Designing a nanobody against a bacterial MORN repeat protein

The target was a bacterial MORN repeat-containing protein, possibly a single domain of it.

Target sequence: MDWLWTWSGTYFGYREGDNLWTYDGRHVGRFTGTDVFACDGAYLGELIGDNRLITDRAKLGWRQDGFTPFETRIVYACCADYIGYEMDAGYEDFPAPKALTAKHNRERAARRYRTREQADAAVF

Starting nanobody: QVQLQESGGGLEQAGDSLRLSCAASGLTSSLVLSGWFRQAPGKEREFVAYIRLKLGSTYYTNSVKGRFTISRDNAKNTVYLQMNSLKPEDTAVYYCARSRNFENPKLVEGYDYWGQGTQVTVSS

Backbone model:
């Protein structure tokens, strides 16, 4: 488990294996190398150094296959915010955890509906 | 394991130019910050310049701003210090350093790996 902060220094959550989790236990991304993709497959940003998340504006159109998020966890250990770094040209801060909540919930609902639809089709 | 090797030091006249190189080898993919420091006889090692390797931004101590330029060639895993308009006060052993994060980039304590140093001597 590796704790992560945004470029601005906000405590984001953690990496576990190739999975990105928010501080409040939501599964919001997957890593491919250092790049992070949301559950709908959209590029979110990337890991720089040990523990800082940033978004490269040149990659905003990048996509991978989506995924169904894991169930929400309860995470008790919390980290203080860090001092932010100056932003470099061509970059912007990684999305805040709250900005990812609606997207995460929408993808979970869509996956549940599809799974139920497939089960109903199999009965017929 | 990381190894840093400085080169390019030597004896120069005031007003001349010199380019230092710092080649890195080993497990360097996590290194995100490179800096140059210098140590004159009887003095503490002092900060000269840094570069954020992936992002490209740079910072210089006031006494070298406008005269020195730090740059990188990521394909060769090498960082350079171009020193123009040399002064006798620039006489020192120059050290390159690298770090896995951007904490304390102007301080010796902010860097994880160090080269052995290269002598630069500037005569009046």
């Amino acid at each position: 488990m590796d704790w992560l902060w945004t470029w601005s220094g906000t405590y984001f959550g953690y990496r576990e294996g190739d999975n990105l989790w928010t501080y409040d236990g939501r599964h919001v991304g997957r890593f491919t190398g250092t790049d992070v993709f949301a559950c709908d497959g959209a590029y979110l940003g990337e890991l720089i150094g040990d523990n800082r998340l940033i978004t490269d504006r040149a990659k905003l159109g990048w996509r991978q296959d989506g995924f169904t998020p894991f169930e929400t966890r309860i995470v008790y250990a919390c980290c203080a915010d860090y001092i932010g770094y100056e932003m470099d040209a061509g970059y912007e801060d990684f999305p805040a955890p709250k900005a990812l909540t609606a997207k995460h919930n929408r993808e979970r609902a869509a996956r549940r509906y599809r799974t139920r639809e497939q089960a109903d089709a199999a009965v017929f | 394991q990381v190894q840093l090797q400085e080169s390019g030091g030597g004896l120069e006249q005031a007003g001349d130019s010199l380019r230092l190189s710092c080649a890195a080898s080993g497990l360097t993919s996590s290194l995100v910050l490179s800096g140059w420091f210098r140590q004159a006889p009887g003095k503490e090692r002092e900060f000269v310049a840094y570069i954020r390797l992936k992002l490209g931004s740079t910072y210089y101590t006031n006494s070298v701003k406008g005269r020195f330029t730090i740059s990188r060639d990521n394909a060769k895993n090498t960082v350079y210090l171009q020193m123009n308009s040399l002064k006798p006060e620039d006489t020192a052993v120059y050290y390159c350093a690298r770090s896995r994060n951007f904490e304390n980039p102007k301080l010796v304590e902010g860097y994880d790996y160090w080269g052995q140093g290269t002598q630069v001597t500037v005569s009046s």

The target's site spanned strands and loops, combining nonpolar and aromatic residues (W7, I48, Y85, Y91) with charged ones (D50, R52, D88). The starting binder reached it through V32 in CDR1, its own R52, L55 and S57 in CDR2, and R100, F102 and E103 in CDR3. Numbering is sequential along each chain and follows no antibody scheme.

All structures and binding effects here are model predictions, and experiments might show otherwise. Each design edited the baseline, meaning the best binder so far, and was compared with it.

1. R52→K, in the binder's CDR2, ranked better and became the baseline. Lysine kept arginine's salt bridge with target D88 but lost its hydrogen bond to the backbone of target E86. Elsewhere, binder K54 settled against target I48, and binder E103 lost a hydrogen bond to target Y85. A positive charge near D88 apparently sufficed.

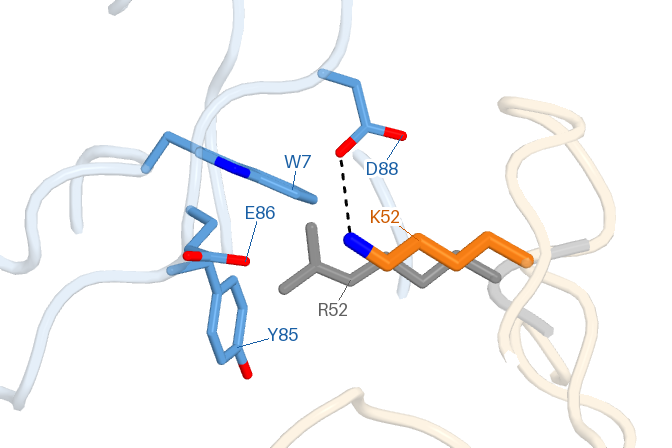
Binder R52→K, with the old side chain gray, the new one orange, and target W7, Y85, E86 and D88 blue. In every panel, a dashed line is a polar contact in that particular model; the text follows the consensus of the predictions, so the two can differ.

2. S57→D in CDR2 and R100→G in CDR3 together ranked far worse. Serine had hydrogen-bonded to target D88, while arginine had only grazed target D50. The model could not place this variant reliably, so repulsion from D88 and a loop loosened by glycine were only possible explanations.

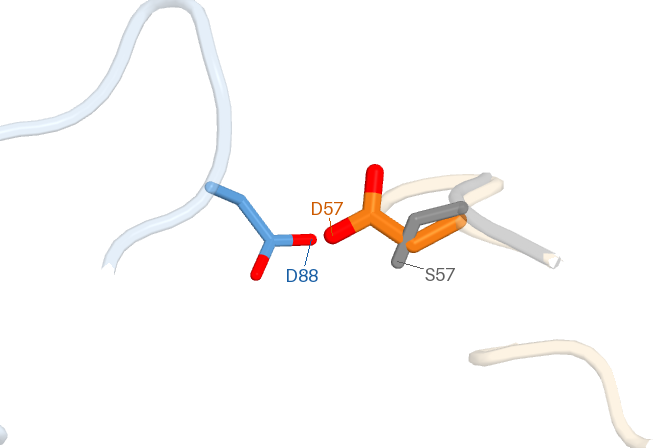
S57→D near target D88, with the variant overlaid on the earlier pose.

3. With R100→S and N101→H in CDR3, the nanobody was less likely to bind, by the model. Serine replaced a marginal contact with hydrogen bonding to target D50, including between backbones, and binder V32 gained packing against target G49. Histidine lost asparagine's faint touch on target Y85. These contacts did not explain the decline.

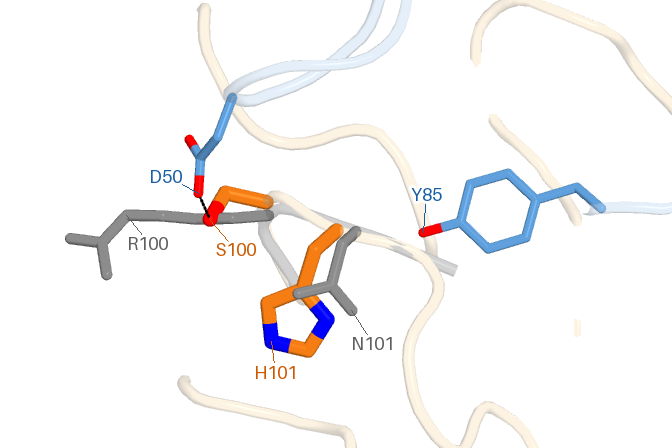
R100→S and N101→H with target D50 and Y85.

4. K54→Q in CDR2 improved the ranking and was carried forward. Glutamine still lay against target I48 but gave up lysine's salt bridge with target E46. That charge pair seemed dispensable, although no new contact accounted for the gain.

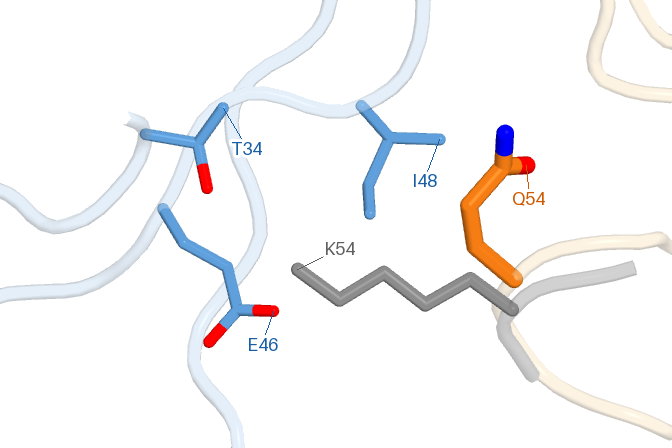
K54→Q beside target T34, E46 and I48.

5. L55→F in CDR2 left the ranking about the same, and leucine stayed. It had nestled among target W7, I48, D88 and Y91. The larger ring also reached target I54, but binder F102 lost contact with I48, so gain and loss may have cancelled.

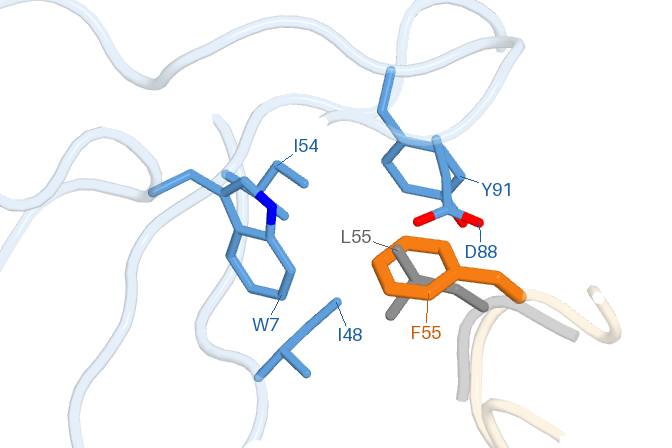
L55→F among target W7, I48, I54, D88 and Y91.

6. S57→T made little difference and was not adopted. Threonine, which shares serine's hydroxyl, preserved the hydrogen bond to target D88. Its added packing against that residue brought no evident benefit.

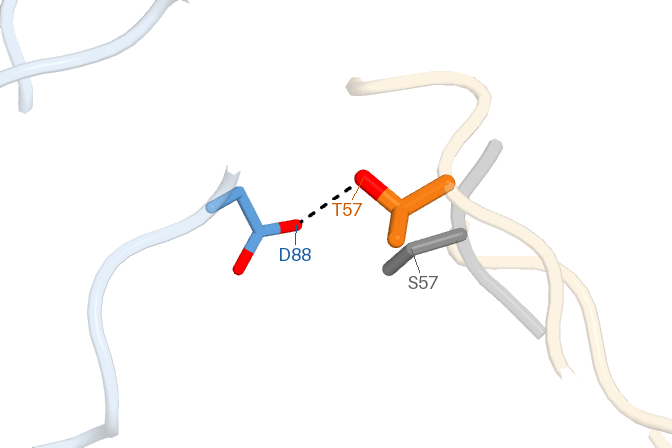
S57→T next to target D88.

7. S30→N in CDR1 and E103→Y in CDR3 ranked far better, and both entered the baseline. Serine had only skimmed target G49 and D50, whereas asparagine packed against D50 and hydrogen-bonded to it. Glutamate had scarcely met target Y85, but tyrosine lay against target I83 and Y85, with hydrogen bonds to target R52 and the I83 backbone. Either edit, or both, could have driven the gain.

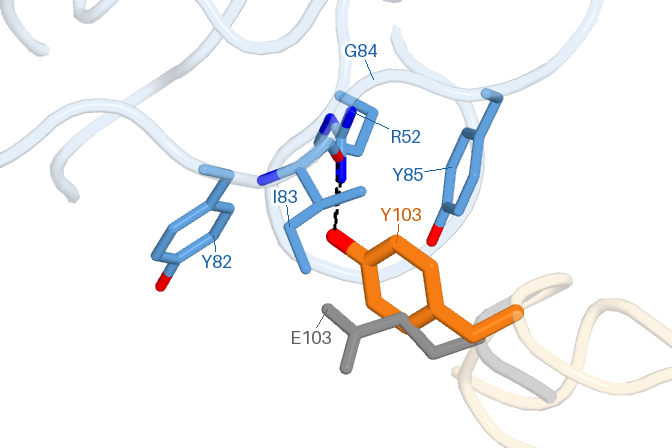
E103→Y with target R52, Y82, I83, G84 and Y85.

8. Y103→F ranked worse, so tyrosine remained. The ring still rested on target Y85, but the hydrogen bonds to target R52 and I83 disappeared, along with the I83 packing. Because only a hydroxyl had been removed, that group probably helped anchor the ring.

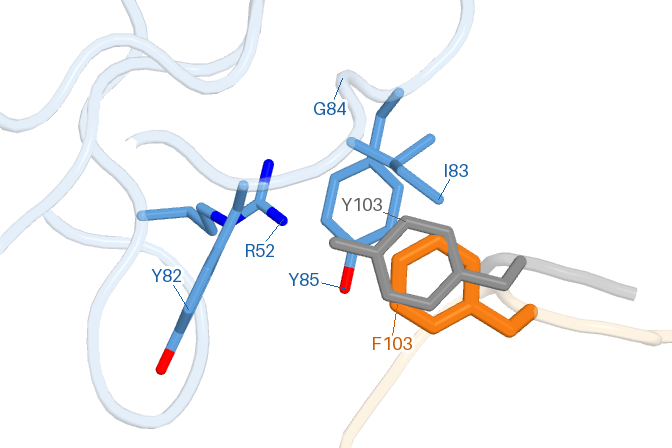
Y103→F beside target R52, I83 and Y85.

9. S57→R with F102→Y came out about level with the baseline, and neither was kept. Arginine leaned on target D88 without serine's hydrogen bond. In CDR3, tyrosine retained phenylalanine's packing against target W7 and Y85, and its backbone gained a hydrogen bond to Y85. One edit may have masked the other.

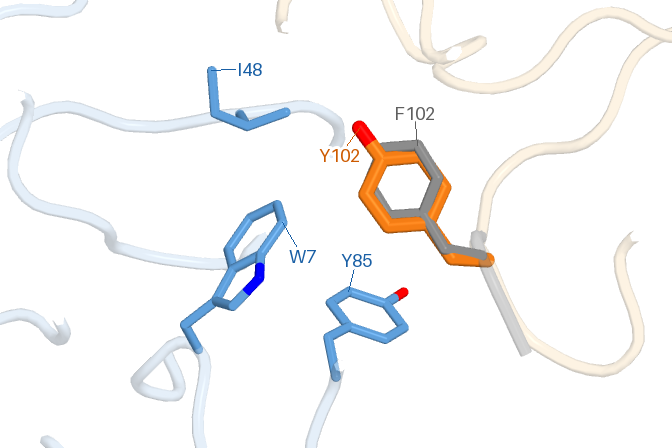
F102→Y with target W7, I48 and Y85.

10. Q54→K and F102→L gave a design more likely to bind, by the model, and it became the baseline. The restored lysine touched target I48, as glutamine had. Leucine maintained packing against target W7 and Y85 and added a backbone hydrogen bond to Y85. That bond may have helped, but the leucine edit was never tested alone.

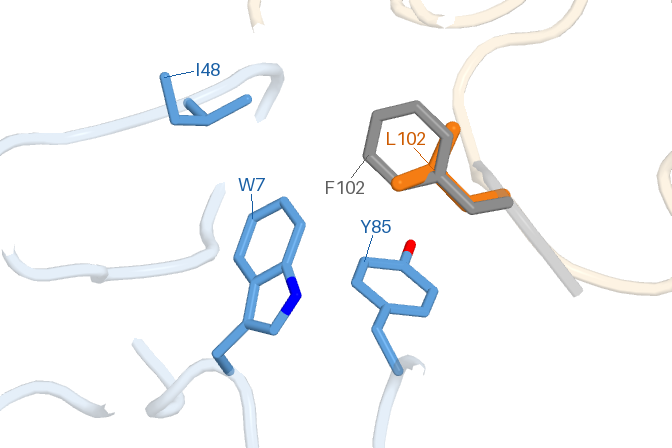
F102→L with target W7, I48 and Y85.

11. L55→A combined with Y103→L ranked far worse. No dependable bound arrangement emerged. Alanine was probably too short to cover target W7, D88 and Y91, and leucine lacked the hydroxyl for bonding to target R52 and I83. Their separate costs remained unknown.

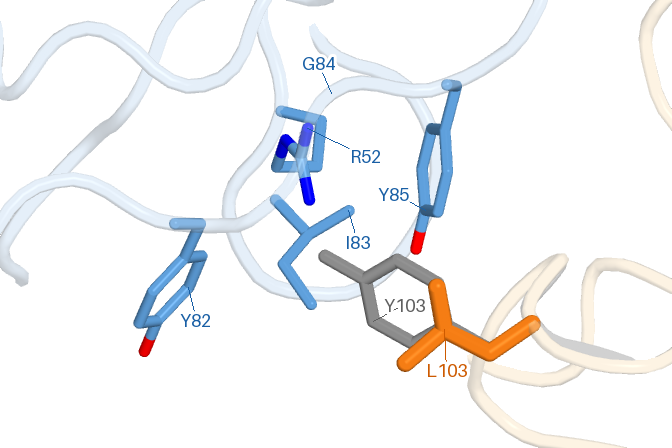
Y103→L near target R52, I83 and Y85, with the variant overlaid on the earlier pose.

12. S57→N alone made the nanobody far less likely to bind, by the model. Asparagine touched target D88 but lost the hydrogen bond, suggesting that a small hydroxyl side chain fitted best. Arginine had lost the same bond without a net penalty, though alongside a second edit that may have compensated.

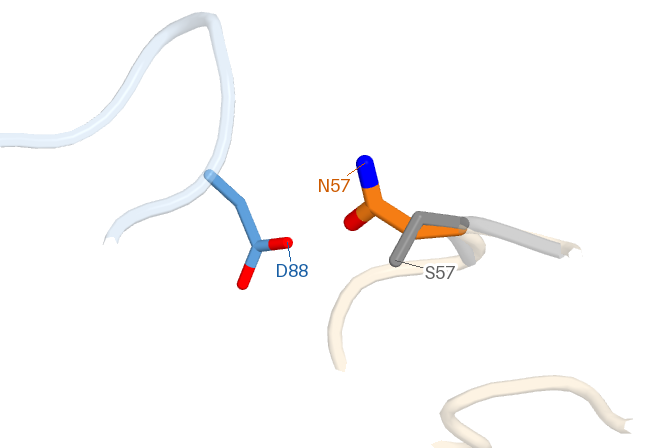
S57→N next to target D88.

13. After L55→I, the ranking hardly moved, and the baseline stood. Isoleucine kept the contacts with target W7, D88 and Y91 and added target I48. Taken with the phenylalanine result, this suggested that the patch accepted bulky nonpolar groups of several shapes.

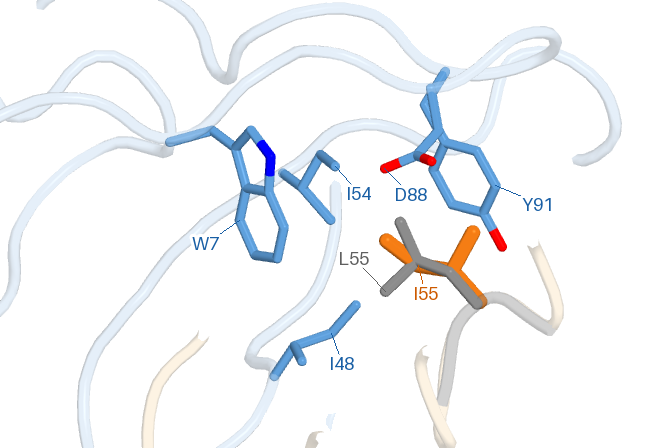
L55→I among target W7, I48, I54, D88 and Y91.

14. The CDR3 pair N101→S and L102→I ranked far worse. Position 101 merely traded a light touch on target Y85 for one on target G49. Isoleucine held no lasting contact, losing leucine's packing against target W7 and Y85 and its backbone hydrogen bond. Branching close to the backbone may have disturbed the loop, though the serine could also have contributed.

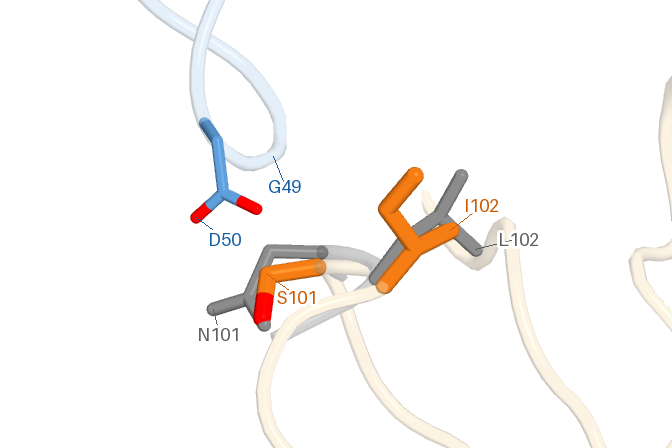
N101→S and L102→I near target G49 and D50, with the old binder overlaid on the new pose.

15. N30→D plus R100→K lowered the ranking. Aspartate still pressed against target D50, but set a negative charge beside it in place of asparagine's hydrogen bond. Lysine, though positive, did not sustain the salt bridge that arginine made with D50 in this baseline. Both changes plausibly hurt.

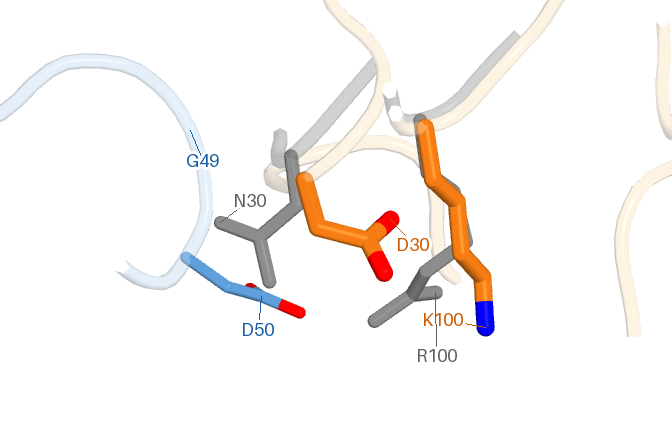
N30→D and R100→K with target G49 and D50.

16. V32→A in CDR1 and R100→Y in CDR3 produced a far worse ranking. Alanine only brushed target I48, where valine had packed. Tyrosine exchanged the salt bridge with target D50 for packing and a bond between backbones, and binder N30 lost its hydrogen bond to D50. New links from binder K54 to target T34 and E46 apparently could not compensate.

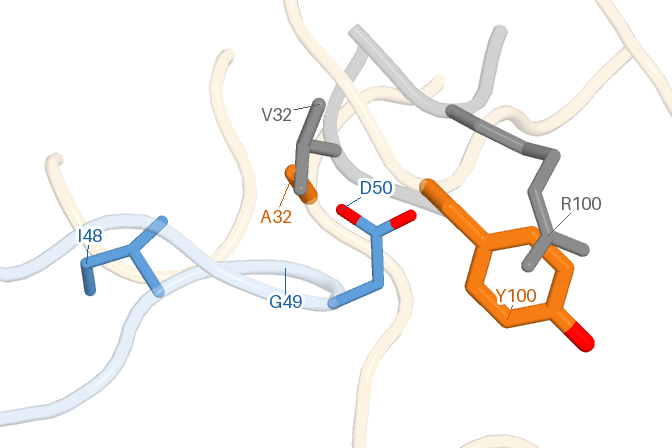
V32→A and R100→Y with target I48, G49 and D50.

17. With R100→L and Y103→R, the design was far less likely to bind, by the model. Leucine could not form the salt bridge with target D50, and binder N30 again lost its hydrogen bond there. Arginine at 103 gave up tyrosine's contacts and brought a positive charge close to target R52, a probable source of repulsion.

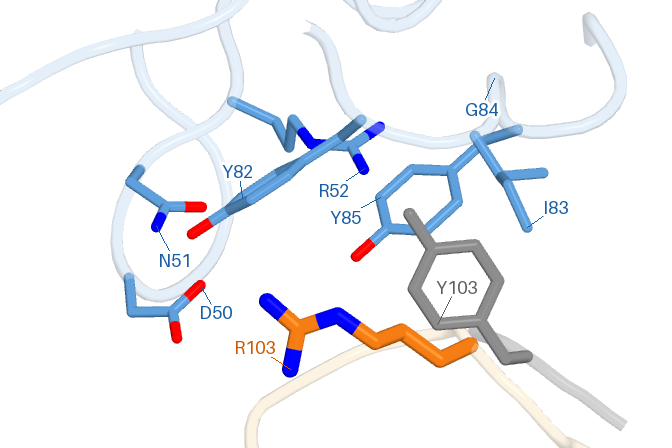
Y103→R with target D50, R52, I83 and Y85.

18. Y103→Q ranked far worse. Glutamine still touched target Y85 but lost the hydrogen bonds to target R52 and I83 and the I83 packing. Phenylalanine had lost the same contacts at a smaller cost, which suggested that the aromatic ring mattered as well as the hydroxyl.

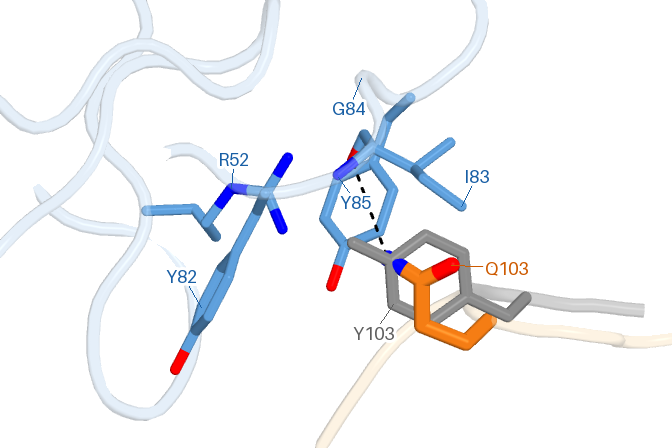
Y103→Q beside target R52, I83 and Y85.

The best overall was design 10, which ranked far better than the start and had a confidently predicted interface. It carried S30→N, R52→K, F102→L and E103→Y, with position 54 back at its original lysine.

Final nanobody: QVQLQESGGGLEQAGDSLRLSCAASGLTSNLVLSGWFRQAPGKEREFVAYIKLKLGSTYYTNSVKGRFTISRDNAKNTVYLQMNSLKPEDTAVYYCARSRNLYNPKLVEGYDYWGQGTQVTVSS

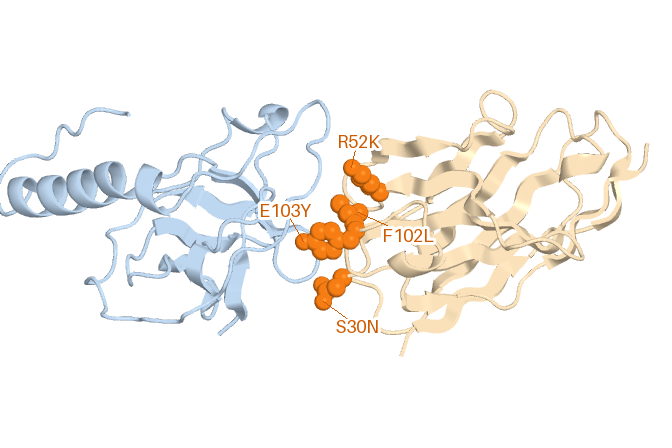
The final complex, with the target pale blue, the binder pale orange and side chains that differ from the start as orange spheres.

For this target, the predictions favored a CDR3 with tyrosine at 103, packing against target I83 and Y85 and hydrogen-bonding to target R52 and the I83 backbone. Leucine at 102 covered target W7 and Y85, as aromatic residues also could. Binder R100 and N30 offered target D50 a positive charge and a neutral hydrogen-bonding partner, though these positions and 102 were only tested in paired edits.

In CDR2, the predictions favored lysine at 52 and serine or threonine at 57 facing target D88, with a bulky nonpolar residue at 55 against target W7 and Y91. Binder V32 and lysine or glutamine at 54 covered target I48. The model disfavored asparagine at 57 and replacing tyrosine at 103. It also ranked down paired edits that included alanine at 32 or 55, isoleucine at 102, or a like charge near target D50, R52 or D88.